The target is an antibiotic biosynthesis monooxygenase from Pontixanthobacter, possibly a single domain of it. The site is a largely hydrophobic surface where a helical stretch meets several strands, and the binder is a nanobody. All structures here are generated by a model, and all binding effects are predicted from them rather than measured.

Target sequence: MITVIGKIKLPVDQVEKAREALVKAVAATRAEEGCIEYNFAEDVTEPGVLRISEVWDSKERLAPHFKSAHMVEFMTVAATLDVTERKVTMYEVSGSTPL

Starting nanobody: QVQLQESGGGLVQAGGSLRLSCAVSGSISDIEFEGWYRQAPGKQREFVASIILGRNKAYRDSVKGRFTISRDNAKNTVYLQMNSLKPEDTAVYYCNALLNPFSLLYGGDEYWGQGTQVTVSS

The predicted pose of the binder on its target:
């Protein structure tokens, strides 16, 4: 099981463009095999910061995601964004317990 | 393991054209993103244009319709055709390559050329 946690920051005036593109990309990604969770969330205390959380069955399930038509389409928009303060980490997880 | 060499910069009058070239060498079969960025004096480096997976193109809004990115696969060279140049296009232009286009969001290995100066006089 793979968990991805992180953040990106972009200029506040670019958040709407990112949001519009992400709504489509998130919906399509959540339909992929092996995608358990896929979320981008606006940080309520830091304008321009998007928090990233993903859960995938395995690396093998995550790998096709990067070549999917919906993610390639999203990347044509993402390339036009002035992204700063990238911090994104993938964790290999051996287990989980609901709280 | 990827090297980038820009050329084609120079001085041009407003309304003129230039073509920038970026020769790409090394482990080029692993590259999935090639792009152009620019930096004017006293400003942050900004995106200009890109090719993703060798085919999907993206442009900064202010250059759409004026600039065209292309690739010659036989020469492993990326071009930026710049038409209808304006004084505000004056900058050092950098060629960039990523092994994974998601490095734009997640970070990762990226390769840069040394830059080429473009000066547009009014």
């Amino acid at each position: 099981m793979i968990t991805v946690i992180g953040k990106i920051k972009l200029p506040v005036d670019q958040v709407e463009k990112a949001r519009e593109a992400l709504v489509k990309a998130v919906a399509a990604t959540r339909a992929e095999e092996g995608c358990i969770e896929y979320n981008f969330a606006e940080d309520v205390t830091e304008p321009g910061v998007l928090r990233i959380s993903e859960v995938w069955d395995s690396k093998e399930r995550l790998a096709p995601h990067f070549k999917s038509a919906h993610m390639v389409e999203f990347m044509t928009v993402a390339a036009t964004l002035d992204v700063t303060e990238r911090k994104v980490t993938m964790y290999e997880v051996s287990g989980s317990t609901p709280l | 393991q990827v090297q980038l060499q820009e050329s084609g910069g120079g001085l041009v009058q407003a309304g003129g054209s230039l073509r920038l070239s970026c020769a790409v060498s090394g482990s080029i079969s692993d590259i999935e993103f090639e792009g152009w960025y620019r930096q004017a004096p006293g400003k942050q480096r900004e995106f200009v244009a890109s090719i993703i997976l060798g085919r999907n193109k993206a442009y900064r809004d202010s250059v759409k319709g004026r600039f065209t990115i292309s690739r010659d696969n036989a020469k492993n060279t990326v071009y930026l055709q710049m038409n209808s140049l304006k004084p505000e296009d004056t900058a050092v232009y950098y060629c960039n390559a990523l092994l994974n286009p998601f490095s734009l969001l997640y970070g990762g290995d990226e390769y840069w050329g040394q830059g080429t100066q473009v000066t547009v006089s009014s």

Numbering is sequential along each chain and follows no antibody scheme. At the start, the binder's framework residue F47 and its CDR2 lie against target V72, M75, T76, A79 and T80, while E32 in CDR1 forms a salt bridge with target K67. CDR3 contributes F102, L104, L105 and Y106. Each step modifies the parent sequence, meaning the best design so far.

## Step 1: F102R and Y106F

Together, these CDR3 replacements are predicted to be harmful. Arginine at 102 keeps target F66 but gives up M71 and M75. Phenylalanine at 106 still meets target F66 and V88, but lacks the hydroxyl that hydrogen-bonds to E54. Either loss could account for the result, and the parent sequence stays.

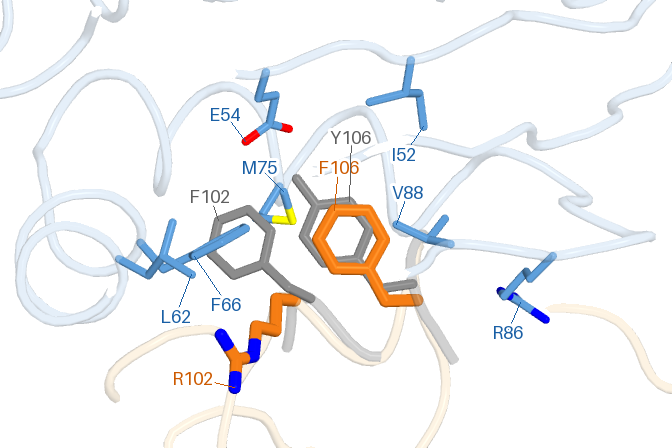
Y106F and F102R near target E54, F66, M75 and V88, with old side chains gray, new ones orange and target residues blue. Here and below, any dashes link polar atoms that lie close in one sampled model; some don't hold up in repeat predictions, and the text doesn't count them.

## Step 2: F102Y and L105I

Predicted binding is improved by F102Y with L105I, and both are carried forward. Where leucine rests only on target F74, isoleucine also reaches the strand residues I8 and F40, suggesting a better hydrophobic fit. Y102 holds target F66 and M75 but not M71, and binder F33 picks up target A79. The credit cannot be divided between the two replacements.

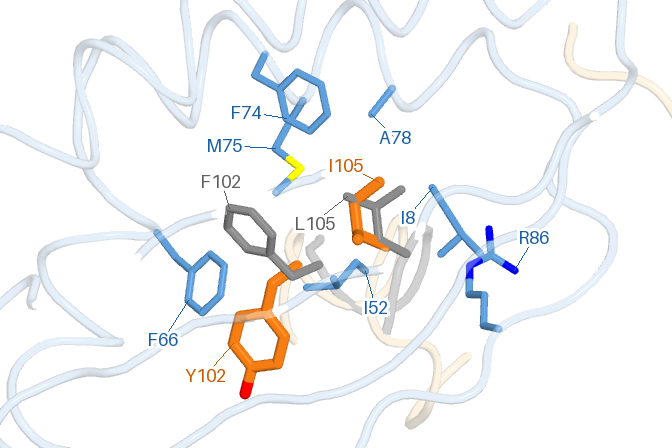
L105I and F102Y among target residues including I8, F66, F74 and M75.

## Step 3: Y102S and Y106I

This pair ranks far worse than the parent sequence. Serine at 102 keeps target F66 but loses M75. Isoleucine at 106 retains only target V88, without V4, F66 or the hydrogen bond to E54. The shorter side chains probably cannot span the space the rings fill.

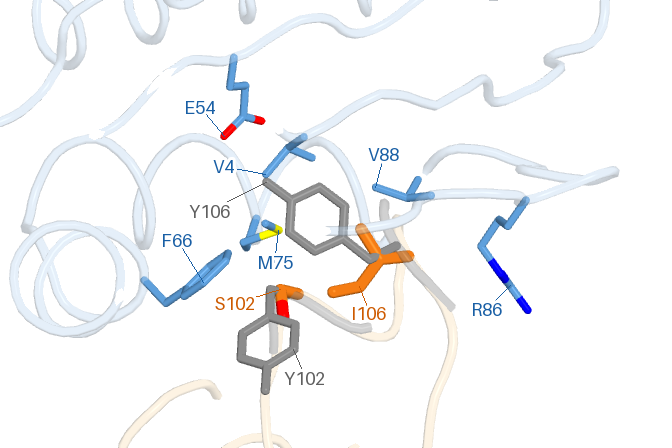
Y106I and Y102S with target V4, E54, F66, M75 and V88.

## Step 4: P101K and I105K

Placing lysine at both CDR3 positions brings a large predicted loss. Binder P101 leans on target M75, and I105 on I8, F40 and F74, whereas neither lysine finds a lasting partner. The pose shifts, and binder L104 loses its backbone hydrogen bond to target R86. The cost of burying charge among hydrophobic residues is a likely cause.

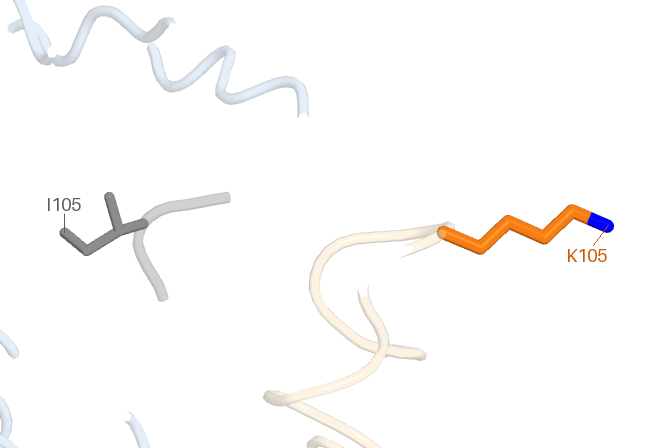
I105K, with the old binder superimposed on the new pose and no target residue near enough to draw.

## Step 5: F33S and I52N

F33S in CDR1 with I52N in CDR2 is predicted to be very harmful. In the parent sequence, F33 covers target A79 and binder I52 sits against target M75 and T76. Neither polar replacement holds a contact, which suggests that this helix face favors nonpolar partners.

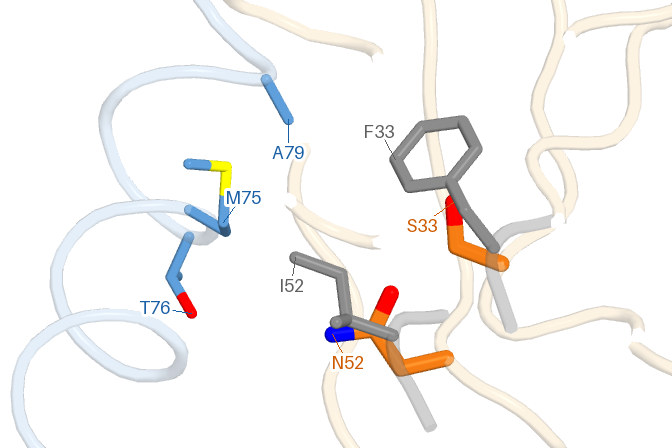
Binder I52N and F33S beside target M75, T76 and A79.

## Step 6: S50F

With S50F alone, predicted binding is greatly reduced. The CDR2 serine only grazes target A79, while phenylalanine lies against V72, M75 and T76. Other contacts rearrange: some appear, but binder E32 loses its salt bridge to target K67, F33 leaves target A79, and F47 leaves target T80. The ring seems to win its place by disturbing the surrounding fit.

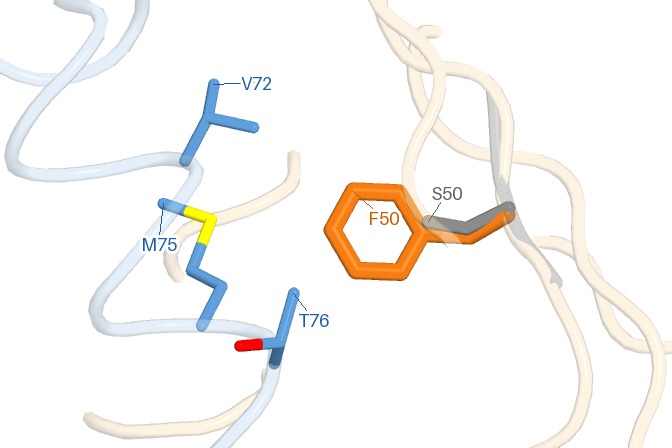
S50F with target V72, M75 and T76, the old binder overlaid on the new pose.

## Step 7: K57I and L99H

K57I in CDR2 and L99H in CDR3 give a predicted gain and join the parent sequence. Neither old residue has a persistent target contact; afterward I57 just brushes target T76, and H99 still has none. Binder I105 adds target M75. These small differences do not clearly explain the gain or assign it to either replacement.

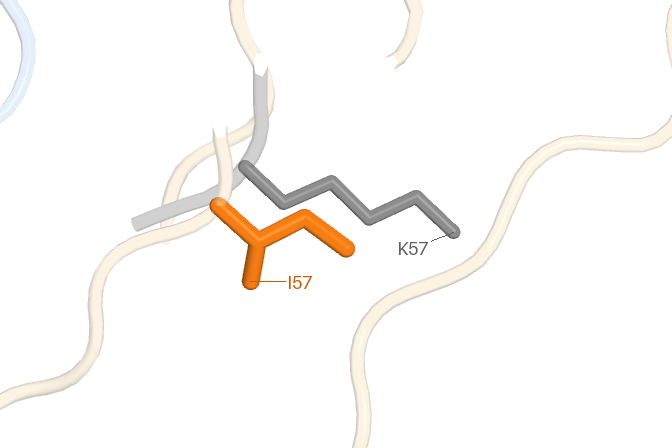
K57I, with no target residue close enough to be shown.

## Step 8: P101K and Y102W

The design with P101K and Y102W ranks far worse. Lysine trades proline's contact with target M75 for a hydrogen bond to the F66 backbone. Tryptophan keeps target F66, M71 and M75, all of which Y102 touches in the current parent sequence, but loses its hydrogen bond to Y38. That loss, the added bulk or the new charge could be responsible.

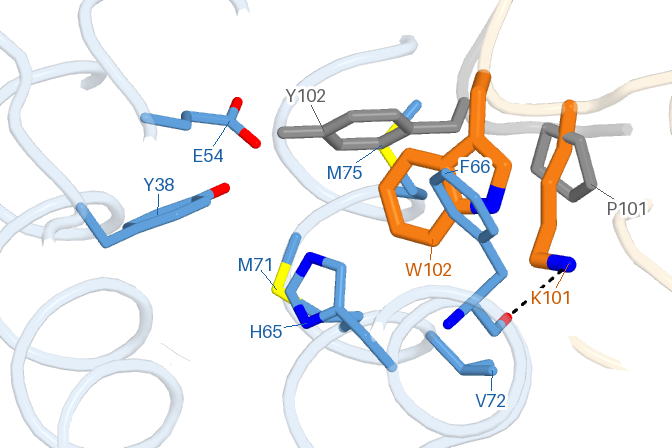
Y102W and P101K near target Y38, F66, M71 and M75.

## Step 9: I105Y

A large predicted loss follows from I105Y alone. Tyrosine keeps target M75 but leaves I8, F40 and F74, instead meeting A78 and V83 and hydrogen-bonding to the backbone of A78 and A79. It appears not to fit the hydrophobic recess that isoleucine occupies, and the new hydrogen bonds do not seem to compensate.

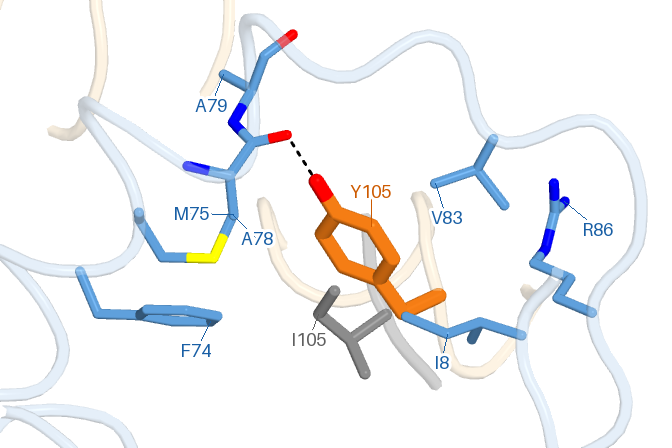
I105Y amid target I8, F74, M75, A78, A79 and V83.

## Step 10: N56H and Y106M

These replacements are predicted to be strongly harmful. In CDR2, histidine settles on target V72, where asparagine only skims V72 and T76. Methionine at 106 preserves target F66 and V88 but loses V4 and the E54 hydrogen bond. As in earlier steps, hydrophobicity alone looks insufficient at 106, though the histidine's effect is not separated out.

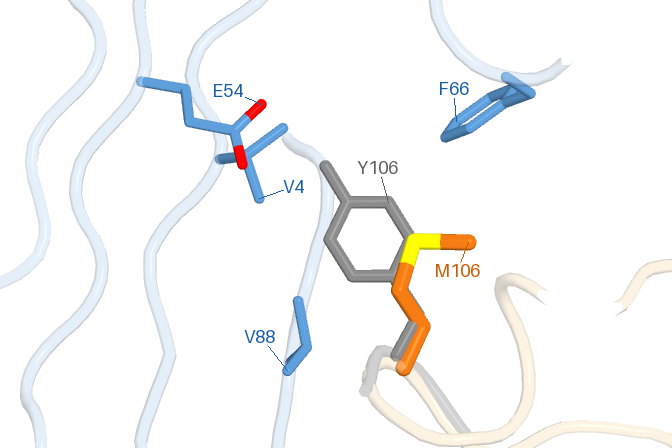
Y106M facing target V4, E54, F66 and V88.

## Step 11: Y59P and G107R

Predicted binding is sharply reduced by Y59P with G107R. Proline drops the tyrosine's faint contact with target T80, and arginine, like glycine, hardly engages target R86. Nearby contacts shuffle, with binder I52 moving from target T76 to V72. Proline may distort CDR2, or the two arginines may repel, but the contacts do not settle the cause.

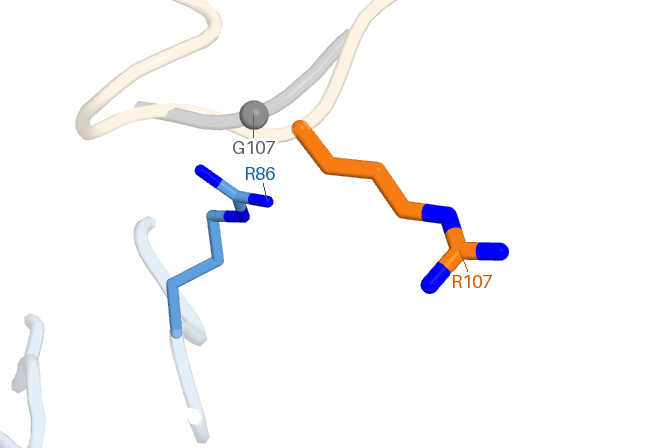
G107R next to target R86.

## Step 12: Y102W and I105S

Combining Y102W with I105S ranks far worse. The model cannot place this binder reliably, so no new contacts can be read. Serine plausibly offers too little nonpolar surface to replace isoleucine against target I8, F40, F74 and M75, although tryptophan may also contribute.

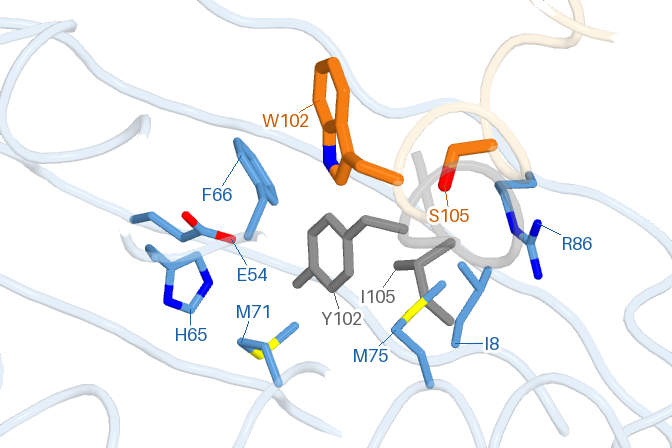
Y102W and I105S with target I8, E54, F66, M71 and M75.

## Step 13: Y102P and I105F

The result of Y102P with I105F is a large predicted loss. Phenylalanine still reaches target I8, F40 and F74, losing M75 but adding A78, L81 and V83. Proline, however, only grazes target F66 and M75 and loses both M71 and the Y38 hydrogen bond. Position 102 is the likelier culprit, but phenylalanine at 105 is not tested alone.

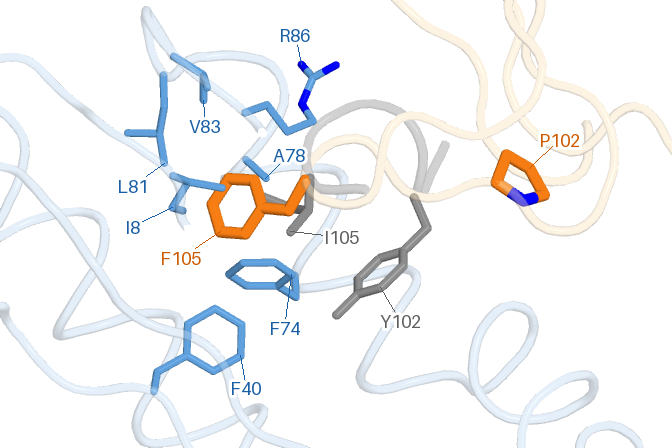
I105F and Y102P with target I8, F40, F74, A78, L81 and V83.

## Step 14: I57V and Y106D

I57V with Y106D is predicted to be harmful. Valine brushes target T76 much as isoleucine does. Aspartate keeps only target V88, losing V4, F66 and the bond to E54. It also puts a negative charge where the tyrosine pairs with that glutamate, which is probably unfavorable.

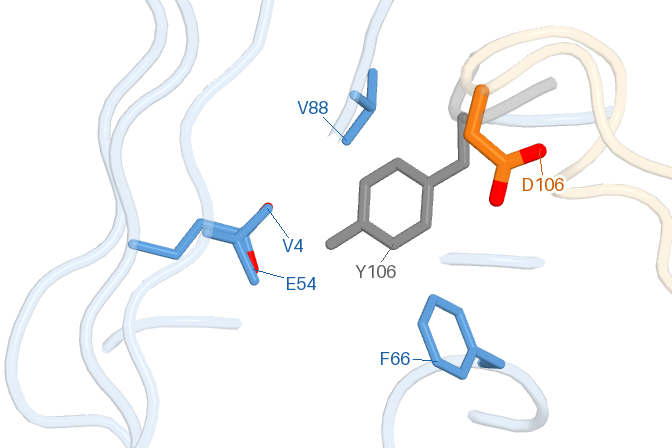
Y106D near target V4, E54, F66 and V88.

## Step 15: I52R and L53F

These neighboring CDR2 replacements rank far worse. Arginine meets target V72 instead of M75 and T76, while phenylalanine loses leucine's hold on V72 and finds nothing else. Together with step 5, this suggests that compact aliphatic side chains suit this part of the helix.

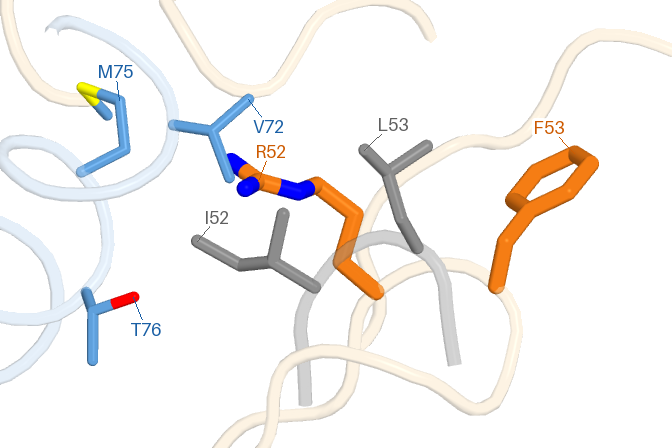
Binder I52R and L53F alongside target V72, M75 and T76.

## Step 16: N100L and G107L

With leucine at both CDR3 positions, predicted binding is much reduced. L100, like the asparagine, touches the target only lightly. L107 presses against target R86 and V88, where glycine scarcely reaches R86. But the pose moves, parting binder P101 from target M75 and binder Y102 from target F66 and M71. The added bulk may displace the loop.

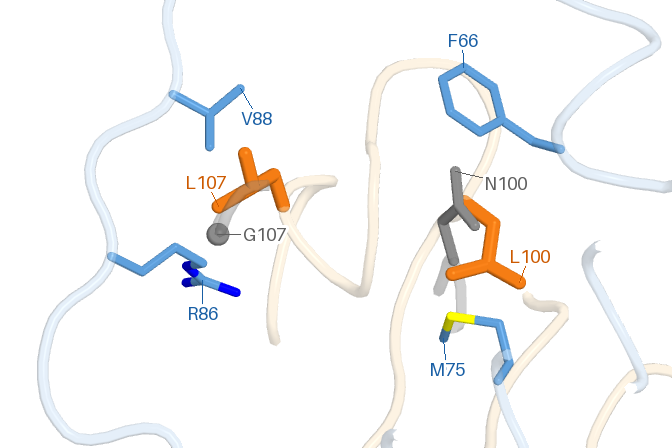
G107L and N100L with target F66, M75, R86 and V88.

## Step 17: S50N

The single replacement S50N is predicted to be very harmful. Both side chains make only glancing contact with target A79. Binder I52 loses target T76, while binder E110 gains a salt bridge to target R86. These changes hardly explain so large an effect, but alongside S50F they suggest little spare room at 50.

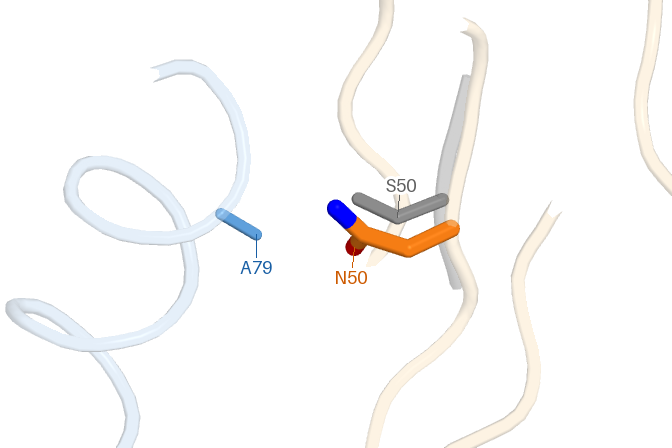
S50N beside target A79.

## Step 18: N56S and I105Q

This pair produces a large predicted loss. The modelled placement is too uncertain to interpret. Since binder N56 only skims target V72 and T76, the likelier cause is a polar glutamine replacing the well-buried I105, echoing the lysine and serine variants.

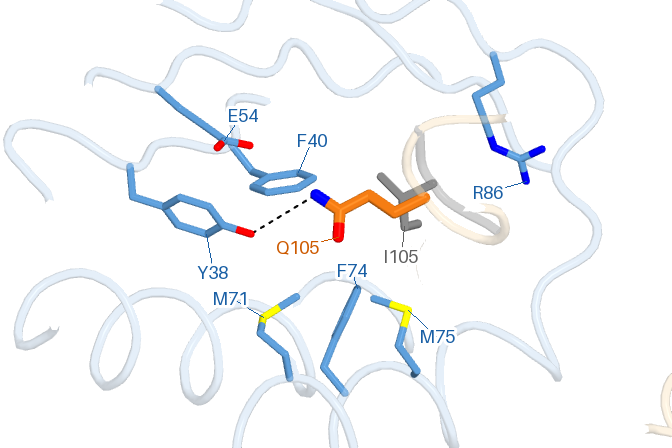
I105Q with target Y38, F40, M71, F74 and M75.

## Step 19: P101Y

P101Y ranks better and is kept. Tyrosine preserves proline's contact with target M75, adds V72 and hydrogen-bonds to the F66 backbone. Binder Y102 gives up target M71 and M75, but binder L104 and Y106 both gain M75, and Y106 adds a hydrogen bond to target Y38. Lysine makes a bond to the same backbone in step 8, so tyrosine's advantage may lie in combining it with nonpolar contact.

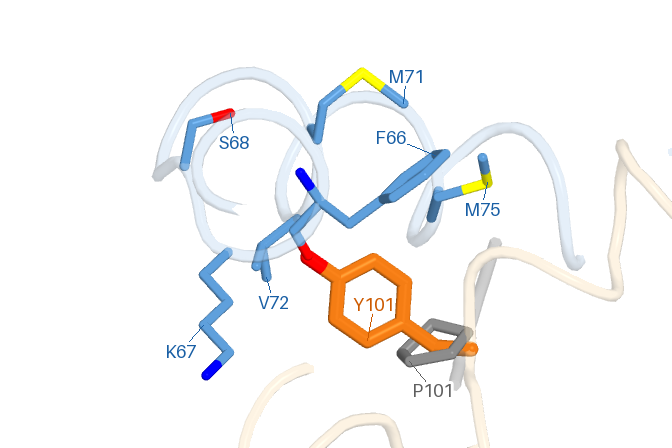
P101Y among target F66, K67, S68, M71, V72 and M75.

## The resulting design

The best design overall comes from step 19 and carries K57I, L99H, P101Y, F102Y and L105I. It ranks far better than the start, and its interface is predicted with confidence.

Final nanobody: QVQLQESGGGLVQAGGSLRLSCAVSGSISDIEFEGWYRQAPGKQREFVASIILGRNIAYRDSVKGRFTISRDNAKNTVYLQMNSLKPEDTAVYYCNALHNYYSLIYGGDEYWGQGTQVTVSS

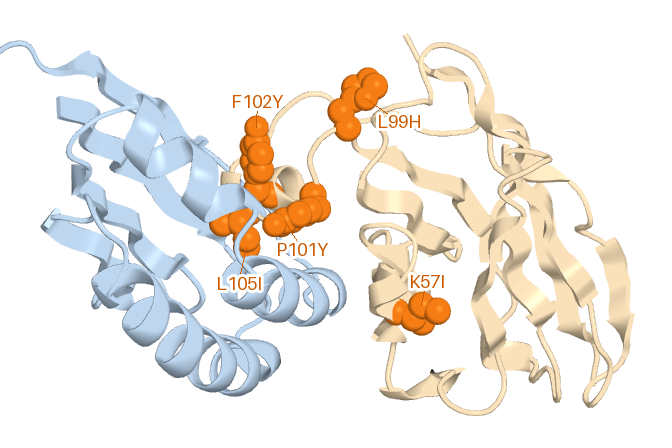
The whole final complex, with the target pale blue, the binder pale orange and side chains that differ from the start as orange spheres.

## What this target wants

The predictions favor an interface led by CDR3. Isoleucine at binder position 105 fits the hydrophobic patch of target I8, F40, F74, M75 and A78. Tyrosine at 106 lays its ring against target F66 and V88 while hydrogen-bonding to E54 and Y38. Tyrosines at 101 and 102 engage target F66, and binder L104 covers target M75 and A79 while its backbone bonds to R86. Of the retained replacements, only P101Y shows a predicted benefit on its own.

Along the target helix from V72 to T80, the predictions favor keeping the binder's nonpolar F33, I52 and L53, supported by the untested F47, with a small serine at 50.

They disfavor polar or charged residues at 105, including tyrosine, and larger residues at 50. Paired replacements also argue against removing the ring at 102, replacing Y106, putting lysine at 101 or enlarging G107. A new contact is no guarantee of a predicted gain, especially when it comes at the expense of the existing hydrophobic fit.